# Designing a minibinder for a charged, loop-rich epimerase surface

How can a small helical protein grip a surface whose polar groups are already well served by water? That was the problem posed by this site on the putative N-acetylmannosamine-6-phosphate 2-epimerase 2 of Salmonella typhimurium. Built mostly from loops, it mixed acidic and basic side chains with exposed backbone, all costly to bury without a partner.

Target sequence: MSLLEQLDKNIAASGGLIVSCQPVPGSPLDKPEIVAAMALAAEQAGAVAVRIEGIDNLRMTRSLVSVPIIGIIKRDLDESPVRITPFLDDVDALAQAGAAIIAVDGTARQRPVAVEALLARIHHHHLLAMADCSSVDDGLACQRLGADIIGTTMSGYTTPDTPEEPDLPLVKALHDAGCRVIAEGRYNSPALAAEAIRYGAWAVTVGSAITRLEHICGWYNDALKKAAS

Starting binder, 75 residues: MSRAKRELLSALRRMYRRMYDDDPDAKYSRLFLLRSEFADTEFAPRLRSLHRAFKKSEESFRRALLEYIEELASQ

Structure prediction before any mutation:
Amino acid sequence: MSLLEQLDKNIAASGGLIVSCQPVPGSPLDKPEIVAAMALAAEQAGAVAVRIEGIDNLRMTRSLVSVPIIGIIKRDLDESPVRITPFLDDVDALAQAGAAIIAVDGTARQRPVAVEALLARIHHHHLLAMADCSSVDDGLACQRLGADIIGTTMSGYTTPDTPEEPDLPLVKALHDAGCRVIAEGRYNSPALAAEAIRYGAWAVTVGSAITRLEHICGWYNDALKKAAS
Amino acid sequence: MSRAKRELLSALRRMYRRMYDDDPDAKYSRLFLLRSEFADTEFAPRLRSLHRAFKKSEESFRRALLEYIEELASQ
């Protein structure tokens, strides 16, 4: 059974939750052993896959979990806004560390290595390629270039302002165009995540609302301050 | 204060208010846009410092951002 067939089966059985286990950078929780524990807890709670950033985190997580790992490496480049898996060496490192799926930034922004080259390198390793996209145009371009999975990950993140709501219309547009869609970005409640499935998502990735303790505390503090004023 | 300083201050204040609402990828992209927009201005050195603080940690970025906002507002 192929990995995609296996994921299809597990999504049908459990609902299609993916957990992005990325603590706030520099947090006390930003340690490989804690990231791996979050991933194991997510697996035990029924997640069909986990999304992991960085080689140390990925190696530790792979030693604990049986679910597929979507691997990324984030780099803060001086000359490019692209952060997610920008180099061929990143792809090679993720493959060697045991990623089953490698995600790359699929946007049309200035970048050091073309998306086509990154996707081809992922397939050279016999892995699934995911493109983190911001629009229908990005998604379709990446699908034509060979991406197996299209994520809505970058929607709202390439412009000066980020919407409050997740981009459900993008999920529907990509689904209707024939993409295998993972909905990601601002799915901050179970109800919103469920809506993504109704709009045609194959699976839903939740990060901040599950794993970023400091951000969740901030949401509560802001609400409490507003109620008291 | 100049139009450029007013626009920069407004953008930095929005980013600070949304520190816990916006995904780090969104904040990174927005900071990159600001660095590009103000690259040939007197603001460029401090925007590069914000970028370095971002690379270090979210808490370092939050502190550096607030400090720069207060500095700009006081001029």

Every effect on binding described here came from computation, as did every structure; none was measured. Each step modified the parent sequence, meaning the best design up to that point, and was compared with it.

## 1. Asp25Leu

Asp25Leu gave a far poorer predicted binder. In the binder's second helix, Asp25 had formed salt bridges with target Lys74 and Arg83. Leucine offered these positive groups no countercharge, which probably explains why no reliable binding arrangement emerged.

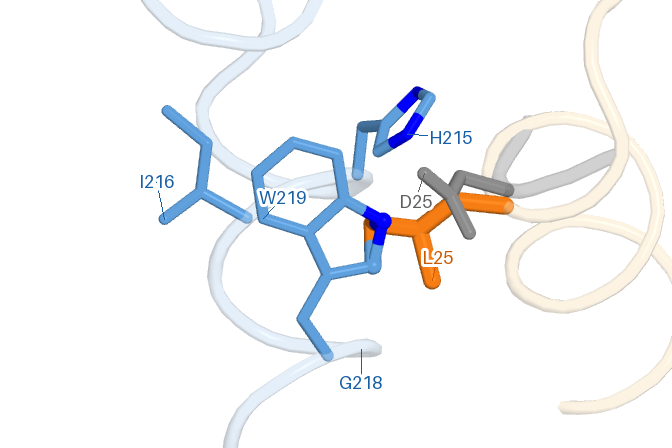
Asp25Leu, with the old binder laid onto the new pose, the old side chain in gray, the new in orange, and target His215, Ile216, Gly218 and Trp219 in blue. Here and below, any dashes link polar atoms that lie close in one sampled model; the discussion ignores those that don't recur across predictions.

## 2. Asp22Asn

With Asp22Asn, the design was a much poorer predicted binder. This binder loop residue had only grazed target Thr162 and His215, yet the variant could not be placed with confidence. Such slight contacts did not explain the loss.

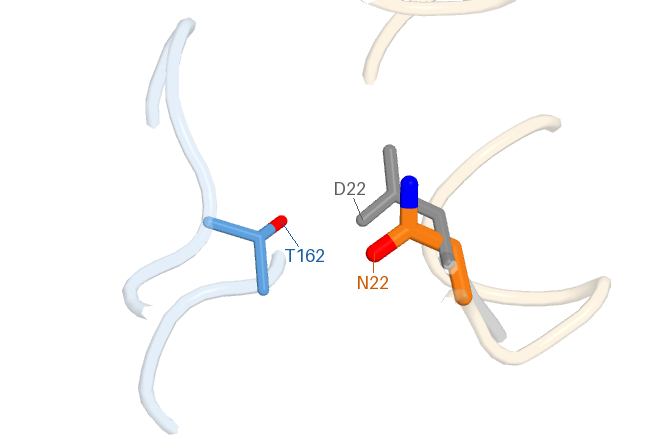
Asp22Asn beside target Thr162.

## 3. Tyr28His

Tyr28His produced a comparable predicted binder, and the parent sequence stayed. Histidine preserved the second helix's packing against target Asp76, Pro81 and Arg83 but lost tyrosine's hydrogen bonds to the backbone of Leu77 and Ser80. Those bonds were apparently dispensable or offset elsewhere.

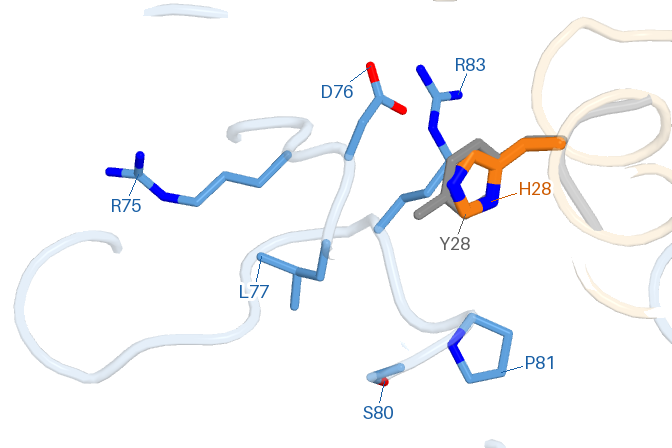
Tyr28His among target Asp76, Leu77, Ser80, Pro81 and Arg83.

## 4. Asp25Val

A far poorer predicted binder resulted from Asp25Val. Valine could not replace the salt bridges to target Lys74 and Arg83, and the modelled complex became unreliable. Hydrophobic side chains of different sizes had now fared alike, suggesting a need for the carboxylate.

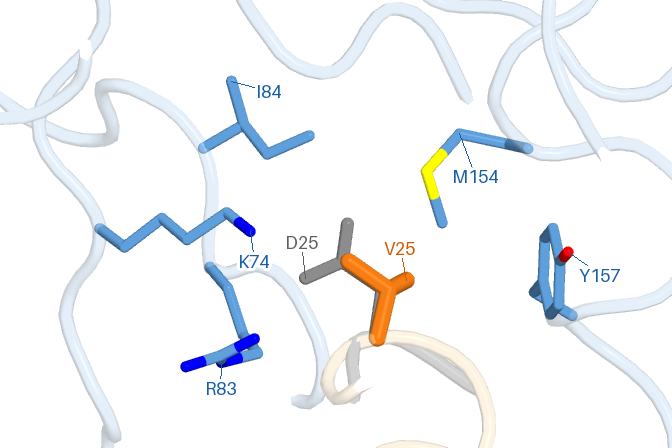
Asp25Val near target Lys74, Arg83, Ile84, Met154 and Tyr157.

## 5. Pro24Glu and Tyr28Gly

Together, Pro24Glu and Tyr28Gly made an essentially equivalent predicted binder, and neither was kept. Binder Pro24 had rested against target Arg212. Glutamate formed salt bridges with target Lys74 and Arg212, touched Pro25, and hydrogen-bonded through its backbone to Arg83. Glycine surrendered nearly all of tyrosine's contacts, and binder Asp23 lost its salt bridge to target Arg212. Gains may have cancelled losses, but neither substitution was tested alone.

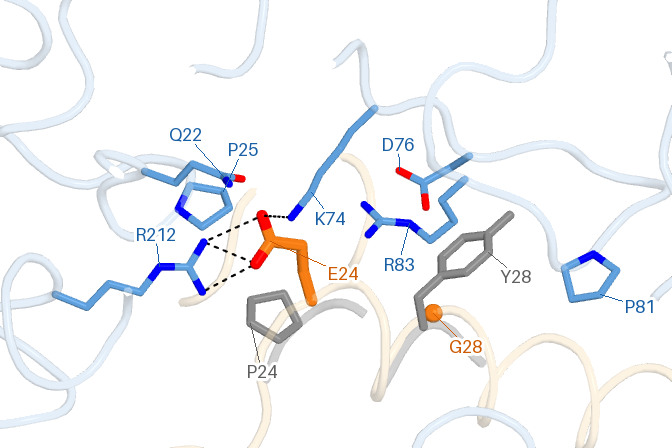
Pro24Glu and Tyr28Gly with target Pro25, Lys74, Asp76, Pro81, Arg83 and Arg212.

## 6. Ser57Thr

The Ser57Thr variant was a poorer predicted binder. Serine, in a binder loop, had brushed target Pro25 and Gly26, whereas threonine settled against Gly26. Among other shifts, binder His51 lost its hydrogen bond to target Asp78, so the added methyl group may have disturbed the neighboring fit.

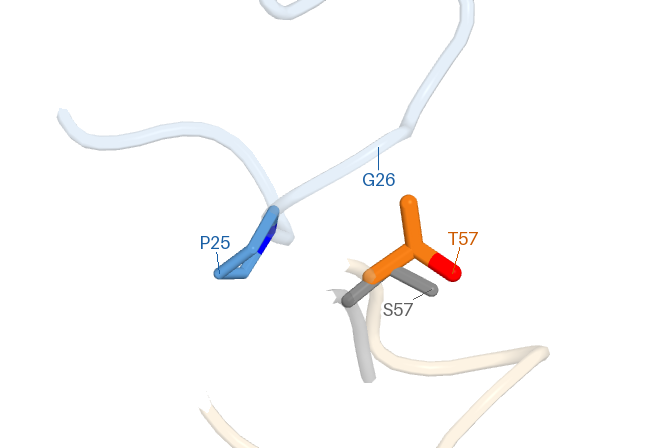
Ser57Thr next to target Pro25 and Gly26.

## 7. Glu58Asp

Glu58Asp made the design a far poorer predicted binder. From the fourth helix, glutamate had lain against target Val24 and His215, hydrogen-bonded to His215, and made a backbone-to-backbone hydrogen bond with Pro25. Aspartate kept the charge on a shorter side chain but yielded no trustworthy complex, suggesting that reach mattered.

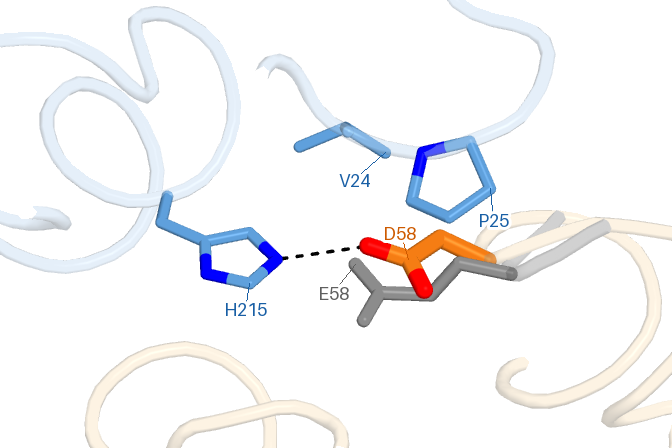
Glu58Asp with target Val24, Pro25 and His215.

## 8. Asp21Tyr

Asp21Tyr gave a better predicted binder and entered the parent sequence. In the first helix, aspartate had placed a negative charge close to target Asp222. Tyrosine instead hydrogen-bonded to Asp222 and lay against both it and target Trp219. Relief of repulsion and added packing could both have contributed.

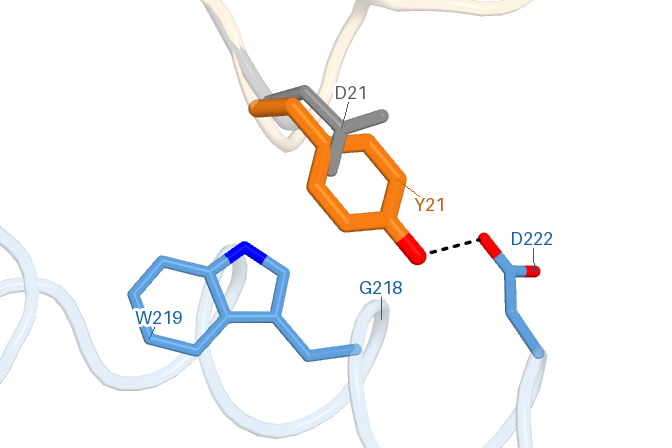
Asp21Tyr facing target Gly218, Trp219 and Asp222.

## 9. Tyr28Gln

Tyr28Gln left the design about as good a predicted binder and was not adopted. Glutamine still met target Asp76 and Arg83 but gave up the Pro81 contact and the hydrogen bonds to the target backbone. An aromatic ring seemed unnecessary here.

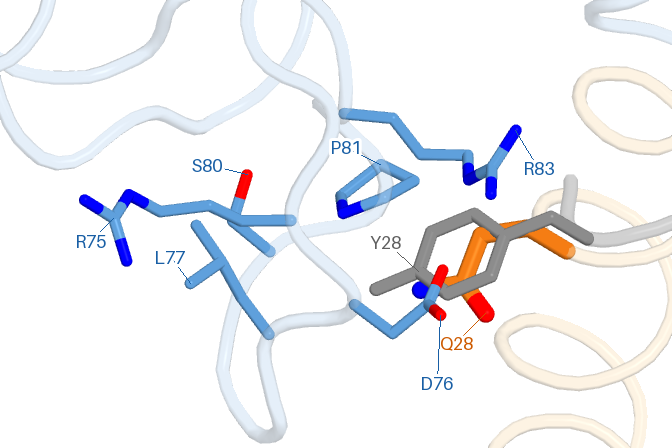
Tyr28Gln among target Asp76, Leu77, Ser80, Pro81 and Arg83.

## 10. Tyr20Asn

A poorer predicted binder came from Tyr20Asn. This first-helix position kept its backbone hydrogen bond to target Trp219, but asparagine no longer covered target His215 and Gly218. The small amide was probably an inadequate replacement for the ring's broad surface.

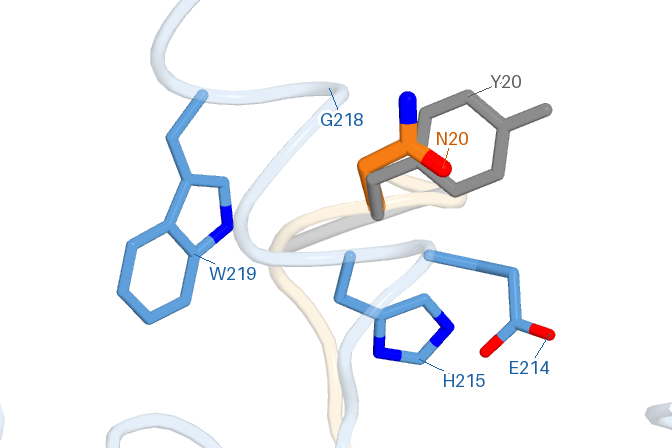
Tyr20Asn beside target Glu214, His215, Gly218 and Trp219.

## 11. Tyr20Leu

Tyr20Leu also yielded a poorer predicted binder. Leucine retained the packing against target His215 and Gly218 and the backbone bond to Trp219, so its own contacts did not explain the result. Elsewhere, binder Tyr21 lost its packing against target Asp222, among other shifts. Taken with step 10, this hinted that tyrosine's size or flat shape helped seat the binder.

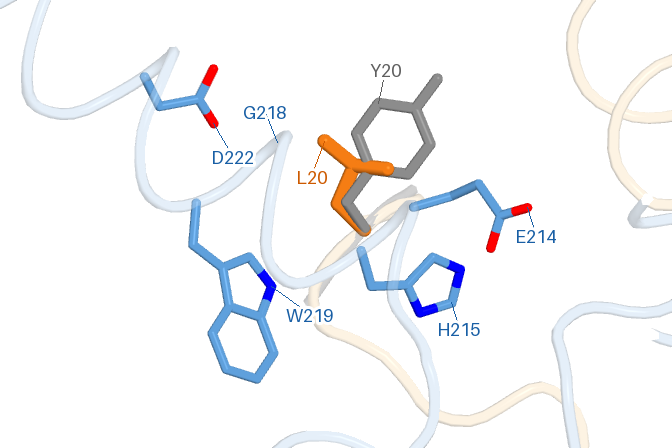
Tyr20Leu near target His215, Gly218, Trp219 and Asp222.

## 12. Asp23Gly

After Asp23Gly, the design was a much poorer predicted binder. The binder's loop aspartate had touched target Tyr157 and formed a salt bridge with Arg212; with glycine, the binder's placement became uncertain. Lost contacts and extra backbone flexibility were both plausible causes.

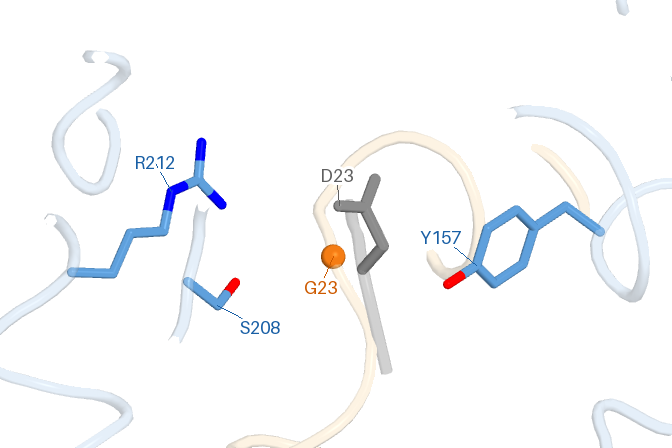
Asp23Gly with target Tyr157, Ser208 and Arg212.

## 13. Tyr28His

Tyr28His, now alongside binder Tyr21, again gave a comparable predicted binder and was set aside. As in step 3, histidine contacted target Asp76, Pro81 and Arg83 without reproducing tyrosine's hydrogen bonds, reinforcing the impression of a tolerant position.

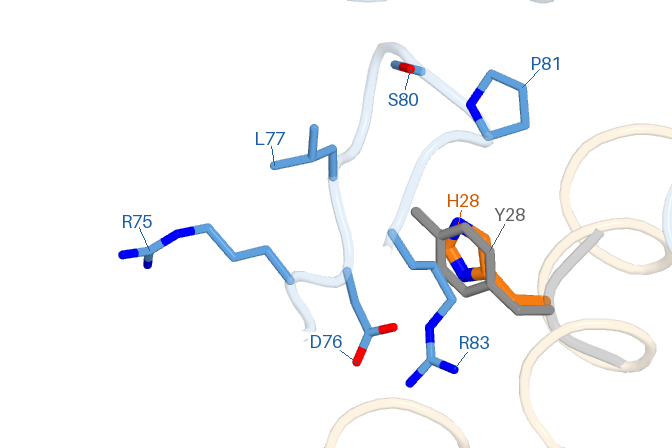
Tyr28His beside target Asp76, Leu77, Ser80, Pro81 and Arg83.

## 14. Arg30Gln

The Arg30Gln variant was a better predicted binder and became the parent sequence. In the second helix, arginine had leaned on target Pro160 and hydrogen-bonded to its backbone. Glutamine kept the packing but bonded to target Thr162 instead. A shorter, neutral side chain may have suited this loop at a lower cost in shedding water.

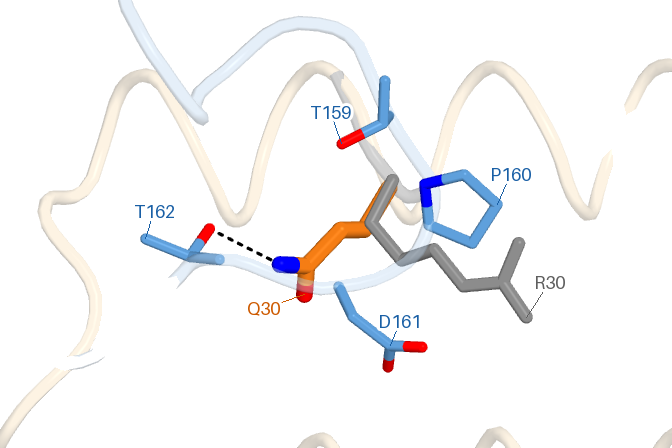
Arg30Gln alongside target Thr159, Pro160, Asp161 and Thr162.

## 15. Ser29Asn

Ser29Asn gave a similar predicted binder, leaving the parent sequence unchanged. At this second-helix position, asparagine kept serine's hydrogen bonds to target Arg109 and the Tyr157 backbone, added one to the Thr159 backbone, and nestled against Tyr157 and Thr158. Binder Gln30 lost contact with target Pro160, possibly offsetting these gains.

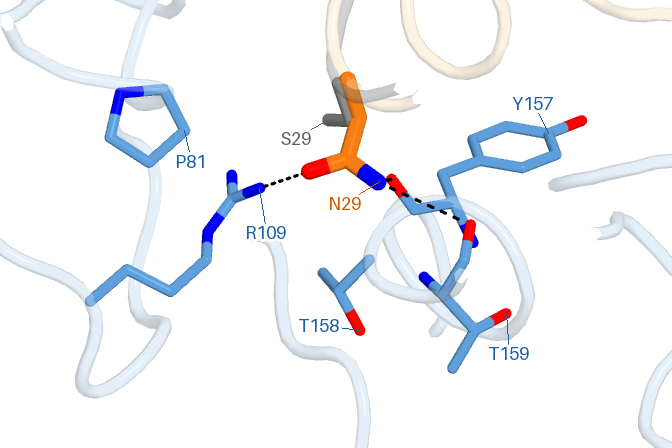
Ser29Asn among target Arg109, Tyr157, Thr158 and Thr159.

## 16. Ser29Asn and His51Trp

Combining Ser29Asn with His51Trp produced a better predicted binder, and both substitutions were carried forward. Asparagine repeated its contacts from step 15. In the third helix, tryptophan preserved histidine's hydrogen bond to target Asp78 while its larger ring also reached Asp76. Since Ser29Asn alone had made little difference, the gain pointed to tryptophan, although it might have depended on the asparagine being present.

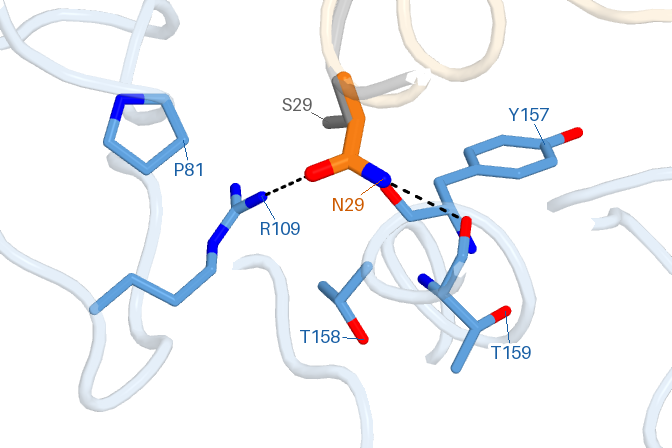
Ser29Asn with target Pro81, Arg109, Tyr157, Thr158 and Thr159.

## 17. Glu58Met

Glu58Met resulted in a far poorer predicted binder. Methionine maintained the contact with target Val24 and the backbone bond to Pro25 but lost both packing and hydrogen bonding with His215. Binder Arg18 also lost its salt bridge to target Glu164. Together with step 7, this suggested that the position needed both glutamate's length and its polar tip.

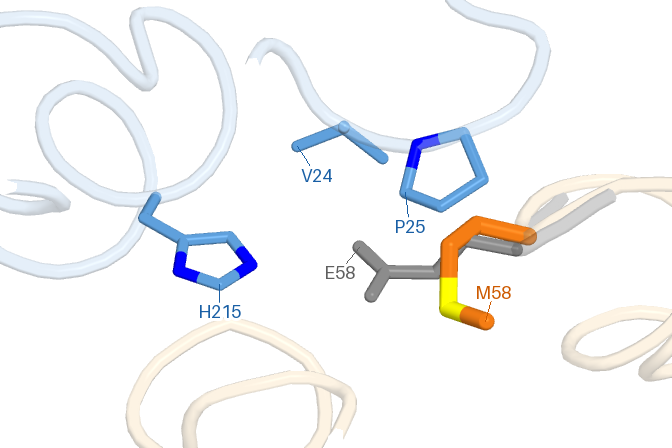
Glu58Met near target Val24, Pro25 and His215.

## What this target wants from a binder

The best design came from step 16 and carried Asp21Tyr, Ser29Asn, Arg30Gln and His51Trp. It was a far better predicted binder than the starting design, with a confidently modelled interface.

Final sequence: MSRAKRELLSALRRMYRRMYYDDPDAKYNQLFLLRSEFADTEFAPRLRSLWRAFKKSEESFRRALLEYIEELASQ

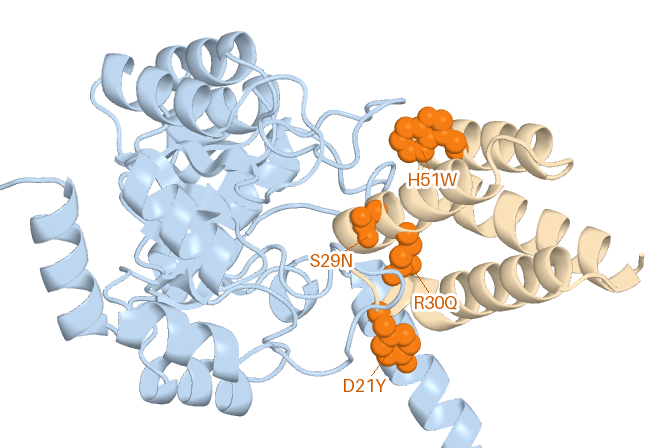
The whole final complex, with the target in pale blue, the binder in pale orange, and side chains that differ from the start as orange spheres.

The predictions favored precisely placed carboxylates on the binder: Asp25 against target Lys74 and Arg83, Asp23 against target Arg212, and Glu58 reaching target His215. They also favored keeping binder Asp22, for reasons its contacts did not reveal.

Around these, they favored aromatic side chains, with binder Tyr20 and Tyr21 along the target helix bearing His215, Trp219 and Asp222, and binder Trp51 beside target Asp76 and Asp78. Neutral polar residues suited the target loop from Tyr157 to Thr162: glutamine at binder position 30, and serine or asparagine at 29. Binder position 28 accepted histidine or glutamine despite tyrosine's extensive contacts.

The predictions argued against hydrophobic replacements at binder positions 25 and 58, shortening Glu58, glycine at 23, threonine at 57, losing the ring at 20, and leaving an acid at 21 opposite target Asp222.